User: A patch of mostly nonpolar side chains on helices, mixed with polar groups and bordered by loops, asks a binder to cover greasy surface without stranding hydrogen-bonding partners. How does a nanobody handle such a site on an Actinomycetes sulfurtransferase?

Target: MGADALERVAVVVDARAPERFRGEAEPVDPVAGHVPGAVNVDTARNLDNHGHFRGAAELRELYAGVGATEGADVAAYCGSGVTATHDILAMEVAGIHSALFASSWSGWVADPEHPVERG

Starting nanobody: QVQLQESGGGLVQAGGSLRLSCAASGNTSGINVMGWYRQAPGKEREFVAGILDGLLIYADSVKGRFTISRDNAKNTVYLQMNSLKPEDTAVYYCAALSSLTLRWYWGQGTQVTVSS

Predicted complex (target, then binder):
């Protein structure tokens, strides 16, 4: 799924660290922030205190809390695509079939006409 | 483009074991998730097990009975299925997710039939 397709998805999950999401730190790209309307689930939230993936019920509750439920049109993104696959896999375990995972934050901000949200 | 080829399916009695294999070929750089789904007749495809850069995850229905592993040198993922039950009967699909192409890739499936 390319950057323009993100605008058409009902739930967009930002898999990056919260400080990058809020626009408080941006060590990689020239523009800080997130895709307007996106929700943040960083990959650490998919893991328990021992570094293992949380169980399906726990992941389902986590993603339902941000509006990502079975049947919803969901996509995920991160800085480089790698971290987004973490959230996509967690959602699959929860029974959430994300449409196509999204492109990167870098891809979004490469078009200066794309809006940016912070906070 | 990535091709996935499953093998190891077959007929087995309840309580038995099978080992599925899935070899990935083609442009496999960027494949950081590999896993297994299954589809029983009349049901939707469901997640079974996955591996992301060494992190393992299982559906609740197979946890403790199935083990996923990956041989990175061979670009091959395995599913060891123990204590099989008739309800495990399904076509099992290998799946891979690329962080570079941002796409899921699917095998053609292999039939597993567990008789009582």
């Amino acid at each position: 799924m390319g950057a323009d397709a993100l605008e058409r998805v009902a739930v967009v999950v930002d898999a990056r660290a919260p400080e990058r999401f809020r626009g408080e730190a941006e060590p990689v790209d020239p523009v800080a922030g997130h895709v307007p309307g996106a929700v943040n689930v960083d990959t650490a939230r998919n893991l328990d205190n021992h570094g293992h993936f949380r169980g399906a019920a726990e992941l389902r509750e986590l993603y339902a809390g941000v509006g990502a439920t079975e049947g919803a049109d969901v996509a995920a993104y991160c800085g480089s695509g790698v971290t987004a696959t973490h959230d996509i896999l967690a959602m699959e375990v929860a029974g959430i079939h994300s449409a196509l995972f999204a492109s990167s934050w870098s891809g979004w901000v490469a078009d200066p006409e794309h809006p940016v949200e912070r906070g | 483009q990535v091709q996935l080829q499953e093998s190891g399916g077959g007929l087995v009695q309840a309580g038995g074991s099978l080992r599925l294999s899935c070899a990935a070929s083609g442009n496999t750089s960027g494949i950081n998730v590999m896993g297994w789904y299954r589809q029983a007749p009349g049901k939707e495809r469901e997640f079974v097990a996955g591996i992301l850069d060494g992190l393992l995850i299982y559906a609740d229905s197979v946890k403790g009975r199935f083990t996923i592993s990956r041989d990175n040198a061979k670009n091959t993922v395995y599913l060891q299925m123990n204590s099989l039950k008739p309800e495990d009967t399904a076509v099992y699909y290998c799946a891979a997710l690329s962080s570079l192409t941002l796409r899921w890739y699917w095998g053609q499936g292999t039939q597993v039939t567990v008789s009582s």

Expert: All the structures and binding effects here come from computation, not measurement. The binder's V33, F47, L52 and I57 gather around target L89, while its L97 and W104 meet target I88. Binder N32 and Y37 hydrogen-bond to target T85 and E92, respectively. Each mutant is compared with the baseline, the best design so far.

User: Would L to F at position 102 count as an affinity-maturing swap?

Expert: No, predicted affinity stays flat. The ring keeps the contact with target A102 and reaches target L100, but the extra packing brings no clear benefit, so leucine stays.

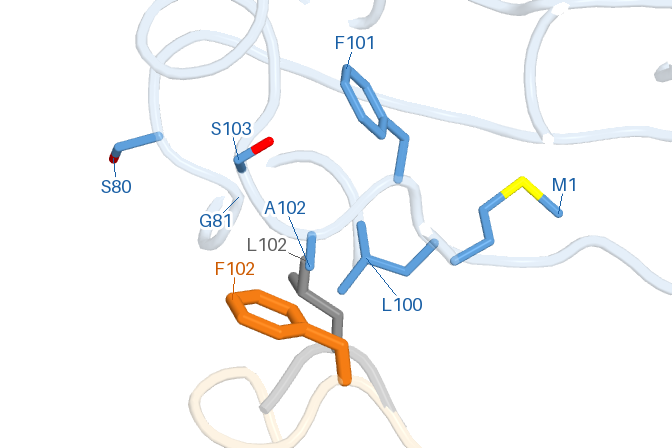
L to F at position 102 near target L100 and A102, with the old side chain gray, the new one orange and target residues blue. Dashes in these pictures mark polar contacts in a single prediction; a bond that most other predictions lack is treated as absent in the text.

User: Would I to R at position 57 with S to Q at position 99 make a stronger or a weaker candidate?

Expert: Far weaker, the prediction suggests. In the baseline, I57 rests on target F53, L89 and V93, and S99 on target G81 and V82. The mutant cannot be placed reliably. Charge may suit that first patch poorly, but neither swap is isolated.

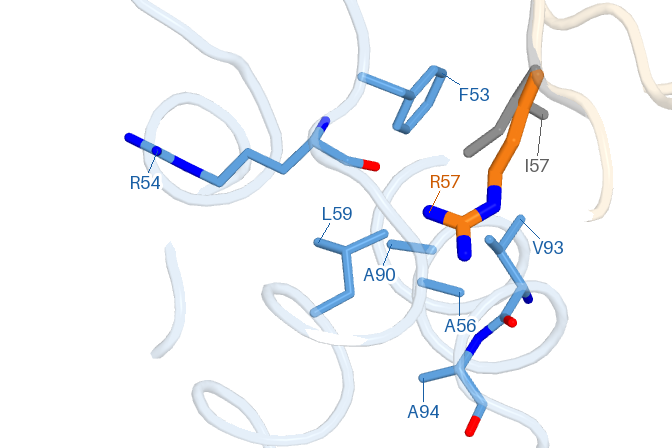
I to R at position 57, overlaid on the baseline pose near target F53 and V93.

User: Does L to D at position 52 with L to R at position 56 reduce affinity?

Expert: Yes, predicted affinity falls sharply, and no dependable pose emerges. Binder L52 normally covers target H86 and L89, whereas L56 only grazes target F53. Replacing that cover with a carboxylate is a plausible cost, though arginine may contribute.

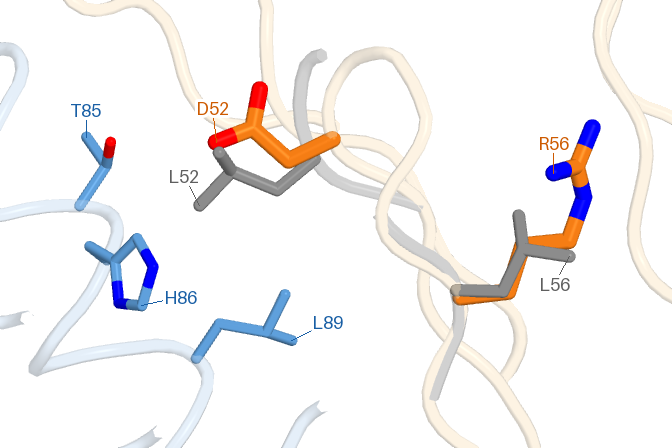
L to D at position 52 and L to R at position 56, overlaid on the baseline pose near target H86 and L89.

User: Would S to L at position 98 mature affinity?

Expert: No, it is expected to erode affinity badly. This CDR3 serine has no lasting target contact, and the mutant's placement is uncertain, so contacts do not explain the loss.

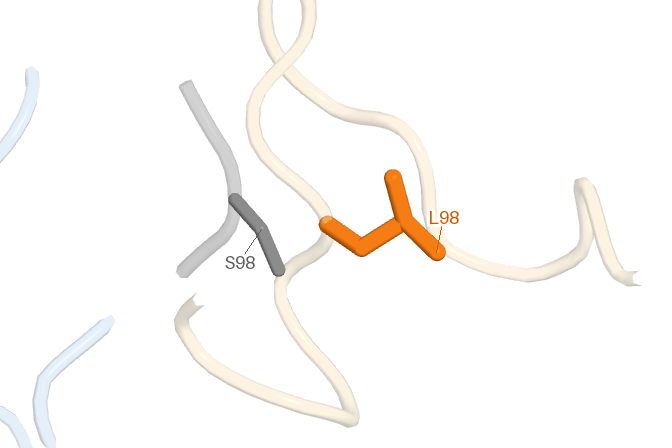
S to L at position 98, with no target residue close enough to draw.

User: Is a mutant with I to A at position 57 and S to Y at position 99 stronger or weaker?

Expert: Much stronger, by prediction, and it becomes the baseline. Alanine keeps target F53 and L89 but releases V93, while tyrosine keeps target V82 but releases G81. Binder L52 also leaves target L89. Less bulk in CDR2 or a broad ring in CDR3 may improve the fit, but the credit cannot be divided.

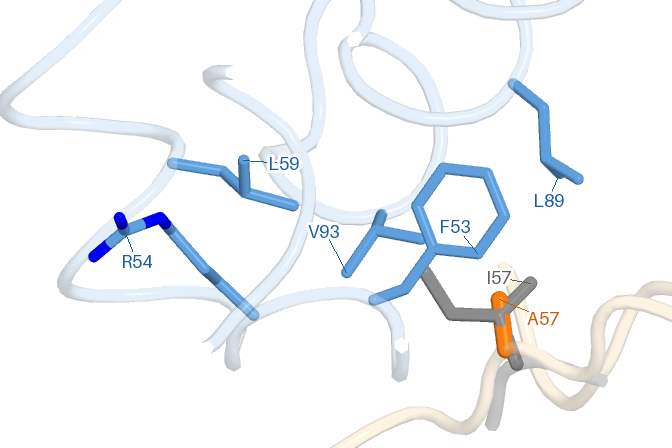
I to A at position 57, near target F53, L89 and V93.

User: Does L to F at position 97 reduce affinity?

Expert: No, it raises predicted affinity and is carried forward. The ring retains target T85 and I88 and extends to L100, perhaps covering the nonpolar surface more fully. In CDR2, binder L52 gains target T85 and L89, and L56 gains a backbone hydrogen bond to target H52, although binder A57 loses target L89.

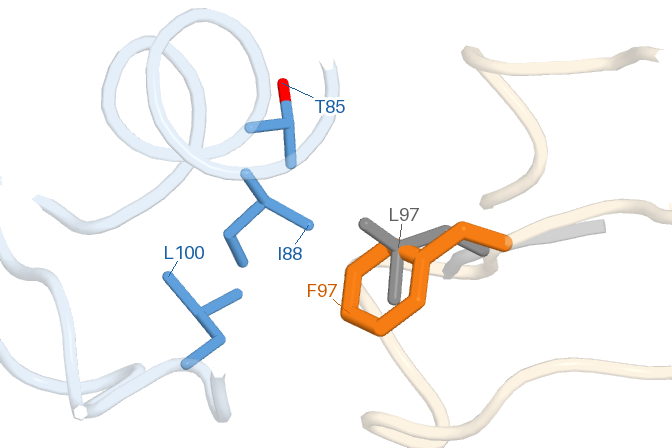
L to F at position 97, near target T85, I88 and L100.

User: Would N to K at position 32 with A to G at position 57 be affinity-maturing?

Expert: No, modelled affinity erodes. Lysine lies against target V82 and T85 but lacks asparagine's hydrogen bond to T85. Glycine only skims target F53, where alanine packs, and binder L56 loses its backbone bonds to target H52 and F53. Glycine's flexibility might loosen CDR2.

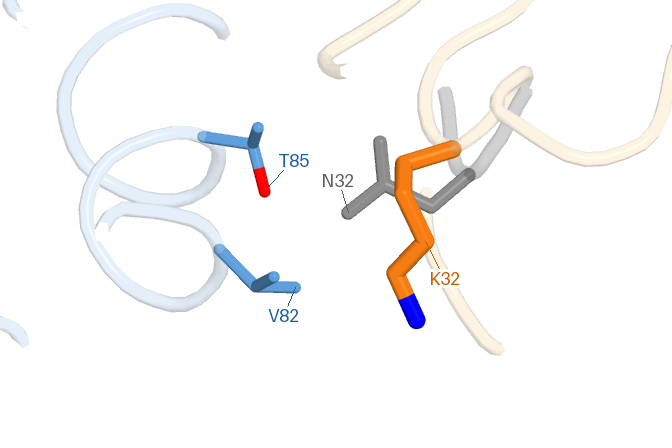
N to K at position 32, near target V82 and T85.

User: Would L to E at position 55 with L to A at position 102 bind more strongly or more weakly?

Expert: More strongly, it seems from the prediction, and both swaps join the baseline. Glutamate still packs against target L47 and F53, and turns leucine's contact with target H86 into a hydrogen bond. Alanine keeps target L100 but gives up target A102. Elsewhere, binder W104 gains target I88, L52 loses target L89, and D60 loses a bond to the backbone of target A57. Glutamate's carbon stem and polar tip may suit this mixed surface, though the swaps come together.

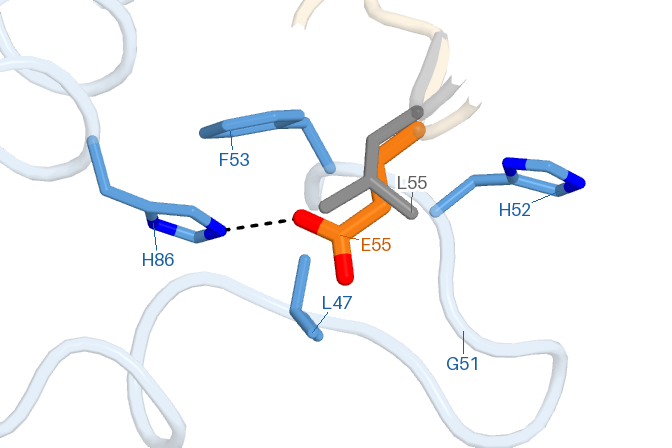
L to E at position 55, near target L47, F53 and H86.

User: Does E to I at position 55 reduce affinity?

Expert: No, computed affinity is about the same, and glutamate stays. Isoleucine keeps target F53 and trades L47 and the H86 bond for target H52, while binder L52 regains target L89. That hydrogen bond therefore looks replaceable by packing.

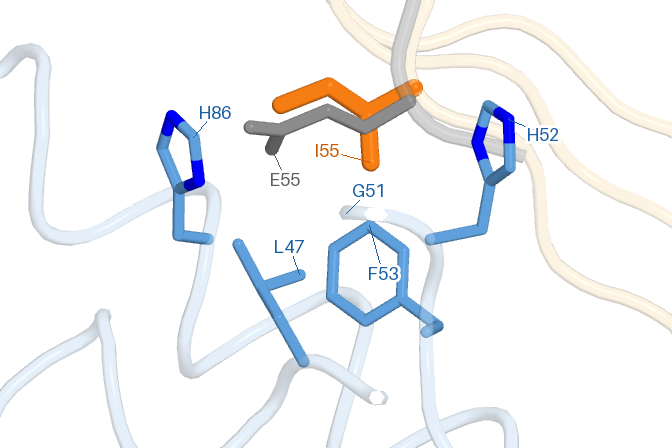
E to I at position 55, near target H52, F53 and H86.

User: Would Y to A at position 58 with Y to F at position 99 mature affinity?

Expert: No, predicted affinity drops steeply. The pose shifts, with residue 99 meeting target G51 instead of V82 and binder W104 leaving target I88. Residue 58 is marginal before and after. Either the lost hydroxyl at 99 or the lost ring at 58 could contribute.

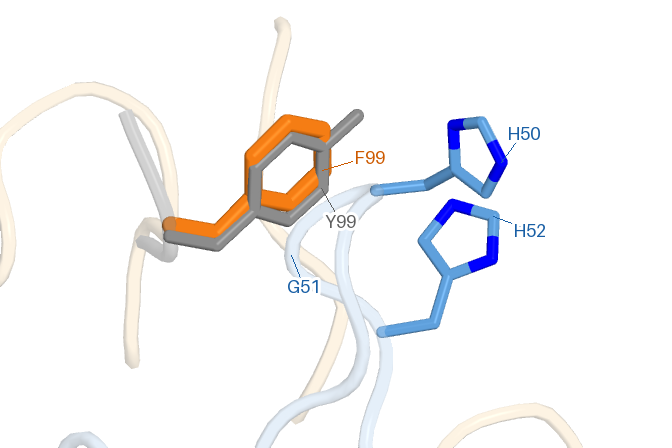
Y to F at position 99 near target G51 and H52, with the old binder overlaid on the new pose.

User: Does G to P at position 50 with Y to T at position 58 give a stronger or a weaker candidate?

Expert: A far weaker one, as modelled. Proline presses on target L89, which glycine hardly reaches, and threonine has no stable contact. Binder L52 loses target T85, and L56 loses its packing and bond with target H52. Proline's rigid backbone may distort CDR2.

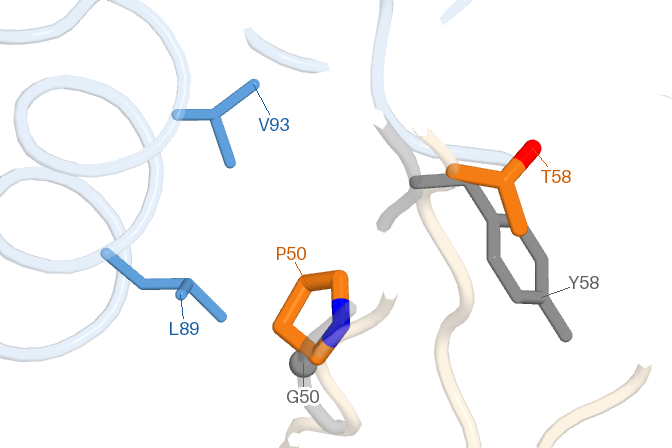
G to P at position 50 and Y to T at position 58, near target L89 and V93.

User: Does V to F at position 33 with A to Y at position 102 lower affinity?

Expert: Yes, a large drop is predicted. The original residues touch target L89 and L100, respectively, and the mutant has no trustworthy pose. Since position 102 accepts phenylalanine in the starting design, crowding at 33 is the likelier explanation, though unproven.

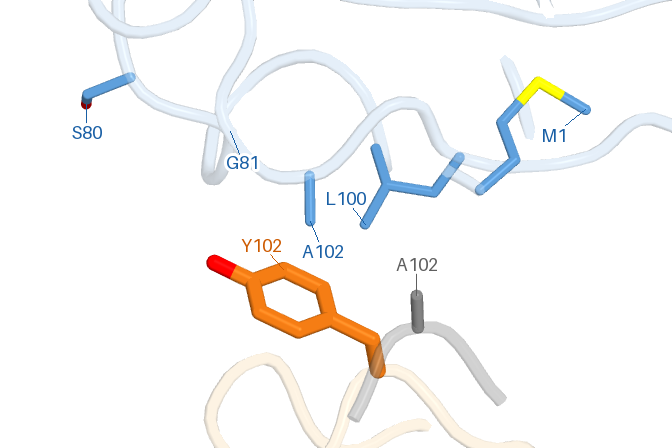
A to Y at position 102, near target L100 and A102.

User: Would reverting F to L at position 97 be affinity-maturing?

Expert: No, expected affinity stays level, so phenylalanine remains. Leucine holds target T85 and I88 and loses L100, while binder Y37 gains packing against target E92. The ring's earlier advantage apparently depends on the surrounding residues.

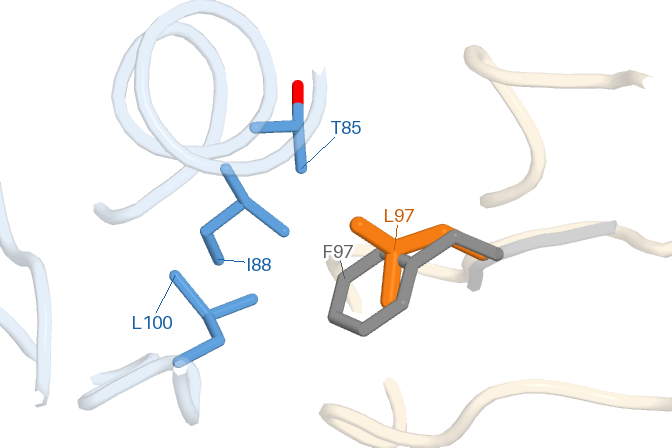
F to L at position 97, near target T85, I88 and L100.

User: Would I to Q at position 51 with Y to G at position 58 be stronger or weaker?

Expert: Neither; it is predicted to be equivalent, and the baseline stands. Residue 51 only brushes target L89 either way, and glycine gives up just a faint touch on target V93. Neither side chain seems central.

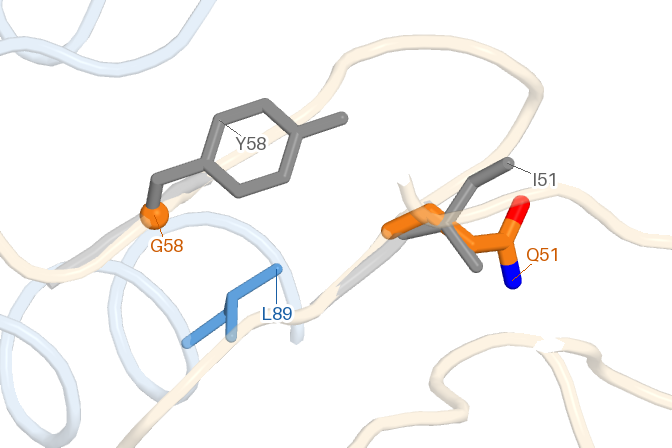
I to Q at position 51 and Y to G at position 58, near target L89.

User: Does N to K at position 32 with Y to W at position 99 reduce affinity?

Expert: No, it leaves predicted affinity about as is, and neither swap is kept. Tryptophan rests on target V82 as tyrosine does, and lysine again trades the bond to target T85 for contact with V82. This tolerance hints that glycine at 57 is the liability in the earlier lysine mutant.

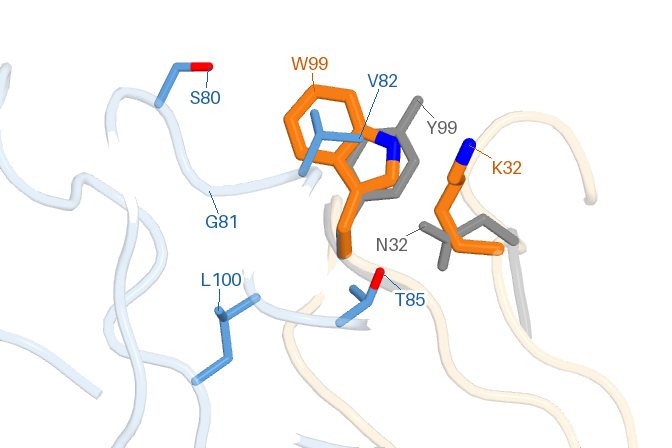
Y to W at position 99 and N to K at position 32, near target V82 and T85.

User: Would L to V at position 56 with A to M at position 57 mature affinity?

Expert: No, computed affinity erodes severely. Methionine reaches beyond target F53 to L89 and V93, but valine lacks leucine's backbone bonds to target H52 and F53. Binder E55 also loses target L47 and H86. Bulk at 57 or branching near the backbone at 56 may push the loop out of register.

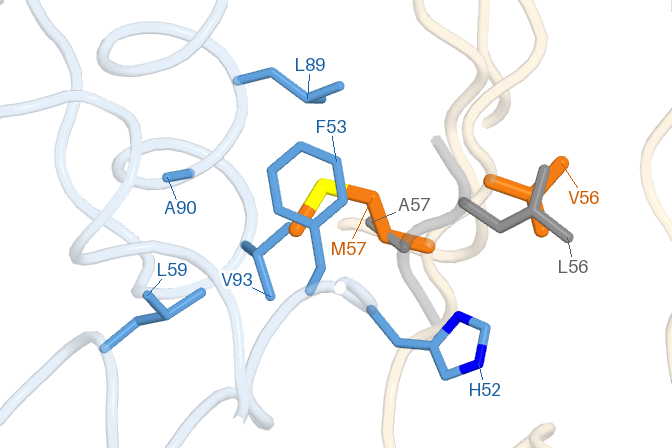
A to M at position 57 and L to V at position 56, near target H52, F53, L89 and V93.

User: Is Y to R at position 99 a stronger or a weaker candidate?

Expert: Much weaker, according to the prediction. Tyrosine lies against target V82, whereas the arginine mutant finds no convincing placement. A flexible, charged side chain probably substitutes poorly for a ring on that nonpolar spot.

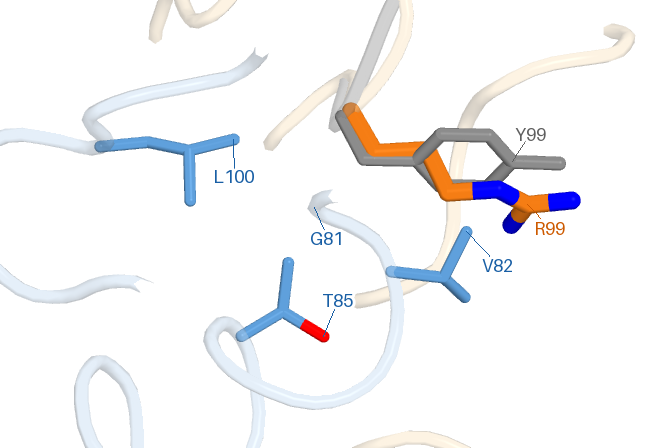
Y to R at position 99, overlaid on the baseline pose near target G81 and V82.

User: Does Y to F at position 58 reduce affinity?

Expert: No, modelled affinity is essentially unchanged, and tyrosine stays. Both rings scarcely reach target V93, so the hydroxyl appears dispensable.

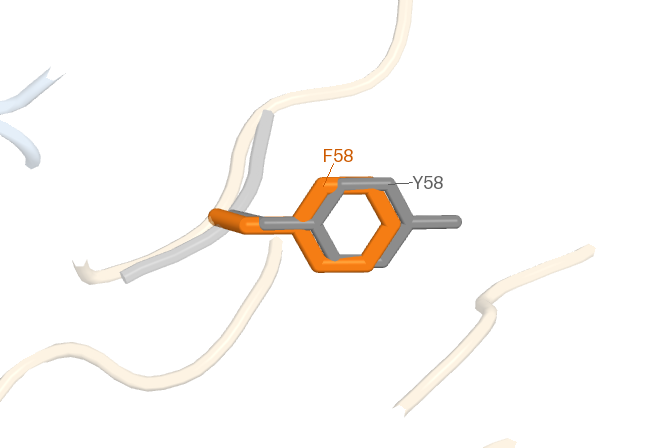
Y to F at position 58, with no target residue close enough to draw.

User: Which design comes out best overall?

Expert: The current baseline, predicted to bind far better than the start, with a confidently modelled interface. It carries L to E at position 55, I to A at position 57, L to F at position 97, S to Y at position 99 and L to A at position 102.

Final nanobody: QVQLQESGGGLVQAGGSLRLSCAASGNTSGINVMGWYRQAPGKEREFVAGILDGELAYADSVKGRFTISRDNAKNTVYLQMNSLKPEDTAVYYCAAFSYLTARWYWGQGTQVTVSS

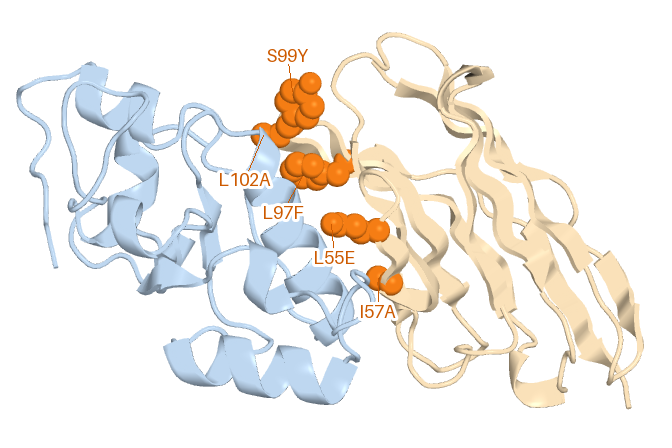
The whole final complex, with the target pale blue, the binder pale orange and side chains that differ from the start as orange spheres.

User: What does this target want from a binder?

Expert: The predictions favor nonpolar cover over the helices, with binder V33 and F47 on target L89, L52 on target T85 and H86, and F97 and W104 on target I88. Leucine also serves at 97 in the final setting. Binder N32 and Y37 add hydrogen bonds to target T85 and E92, though the first appears replaceable.

In CDR2, they favor alanine at 57 beside L56, whose backbone bonds to target H52 and F53, and either glutamate or isoleucine at 55. In CDR3, they favor tyrosine or tryptophan at 99 against target V82, while alanine suffices at 102.

They disfavor arginine at 99 and leucine at 98. Paired swaps also caution, less certainly, against charge at 52, long side chains or glycine at 57, proline at 50 and a large ring at 33.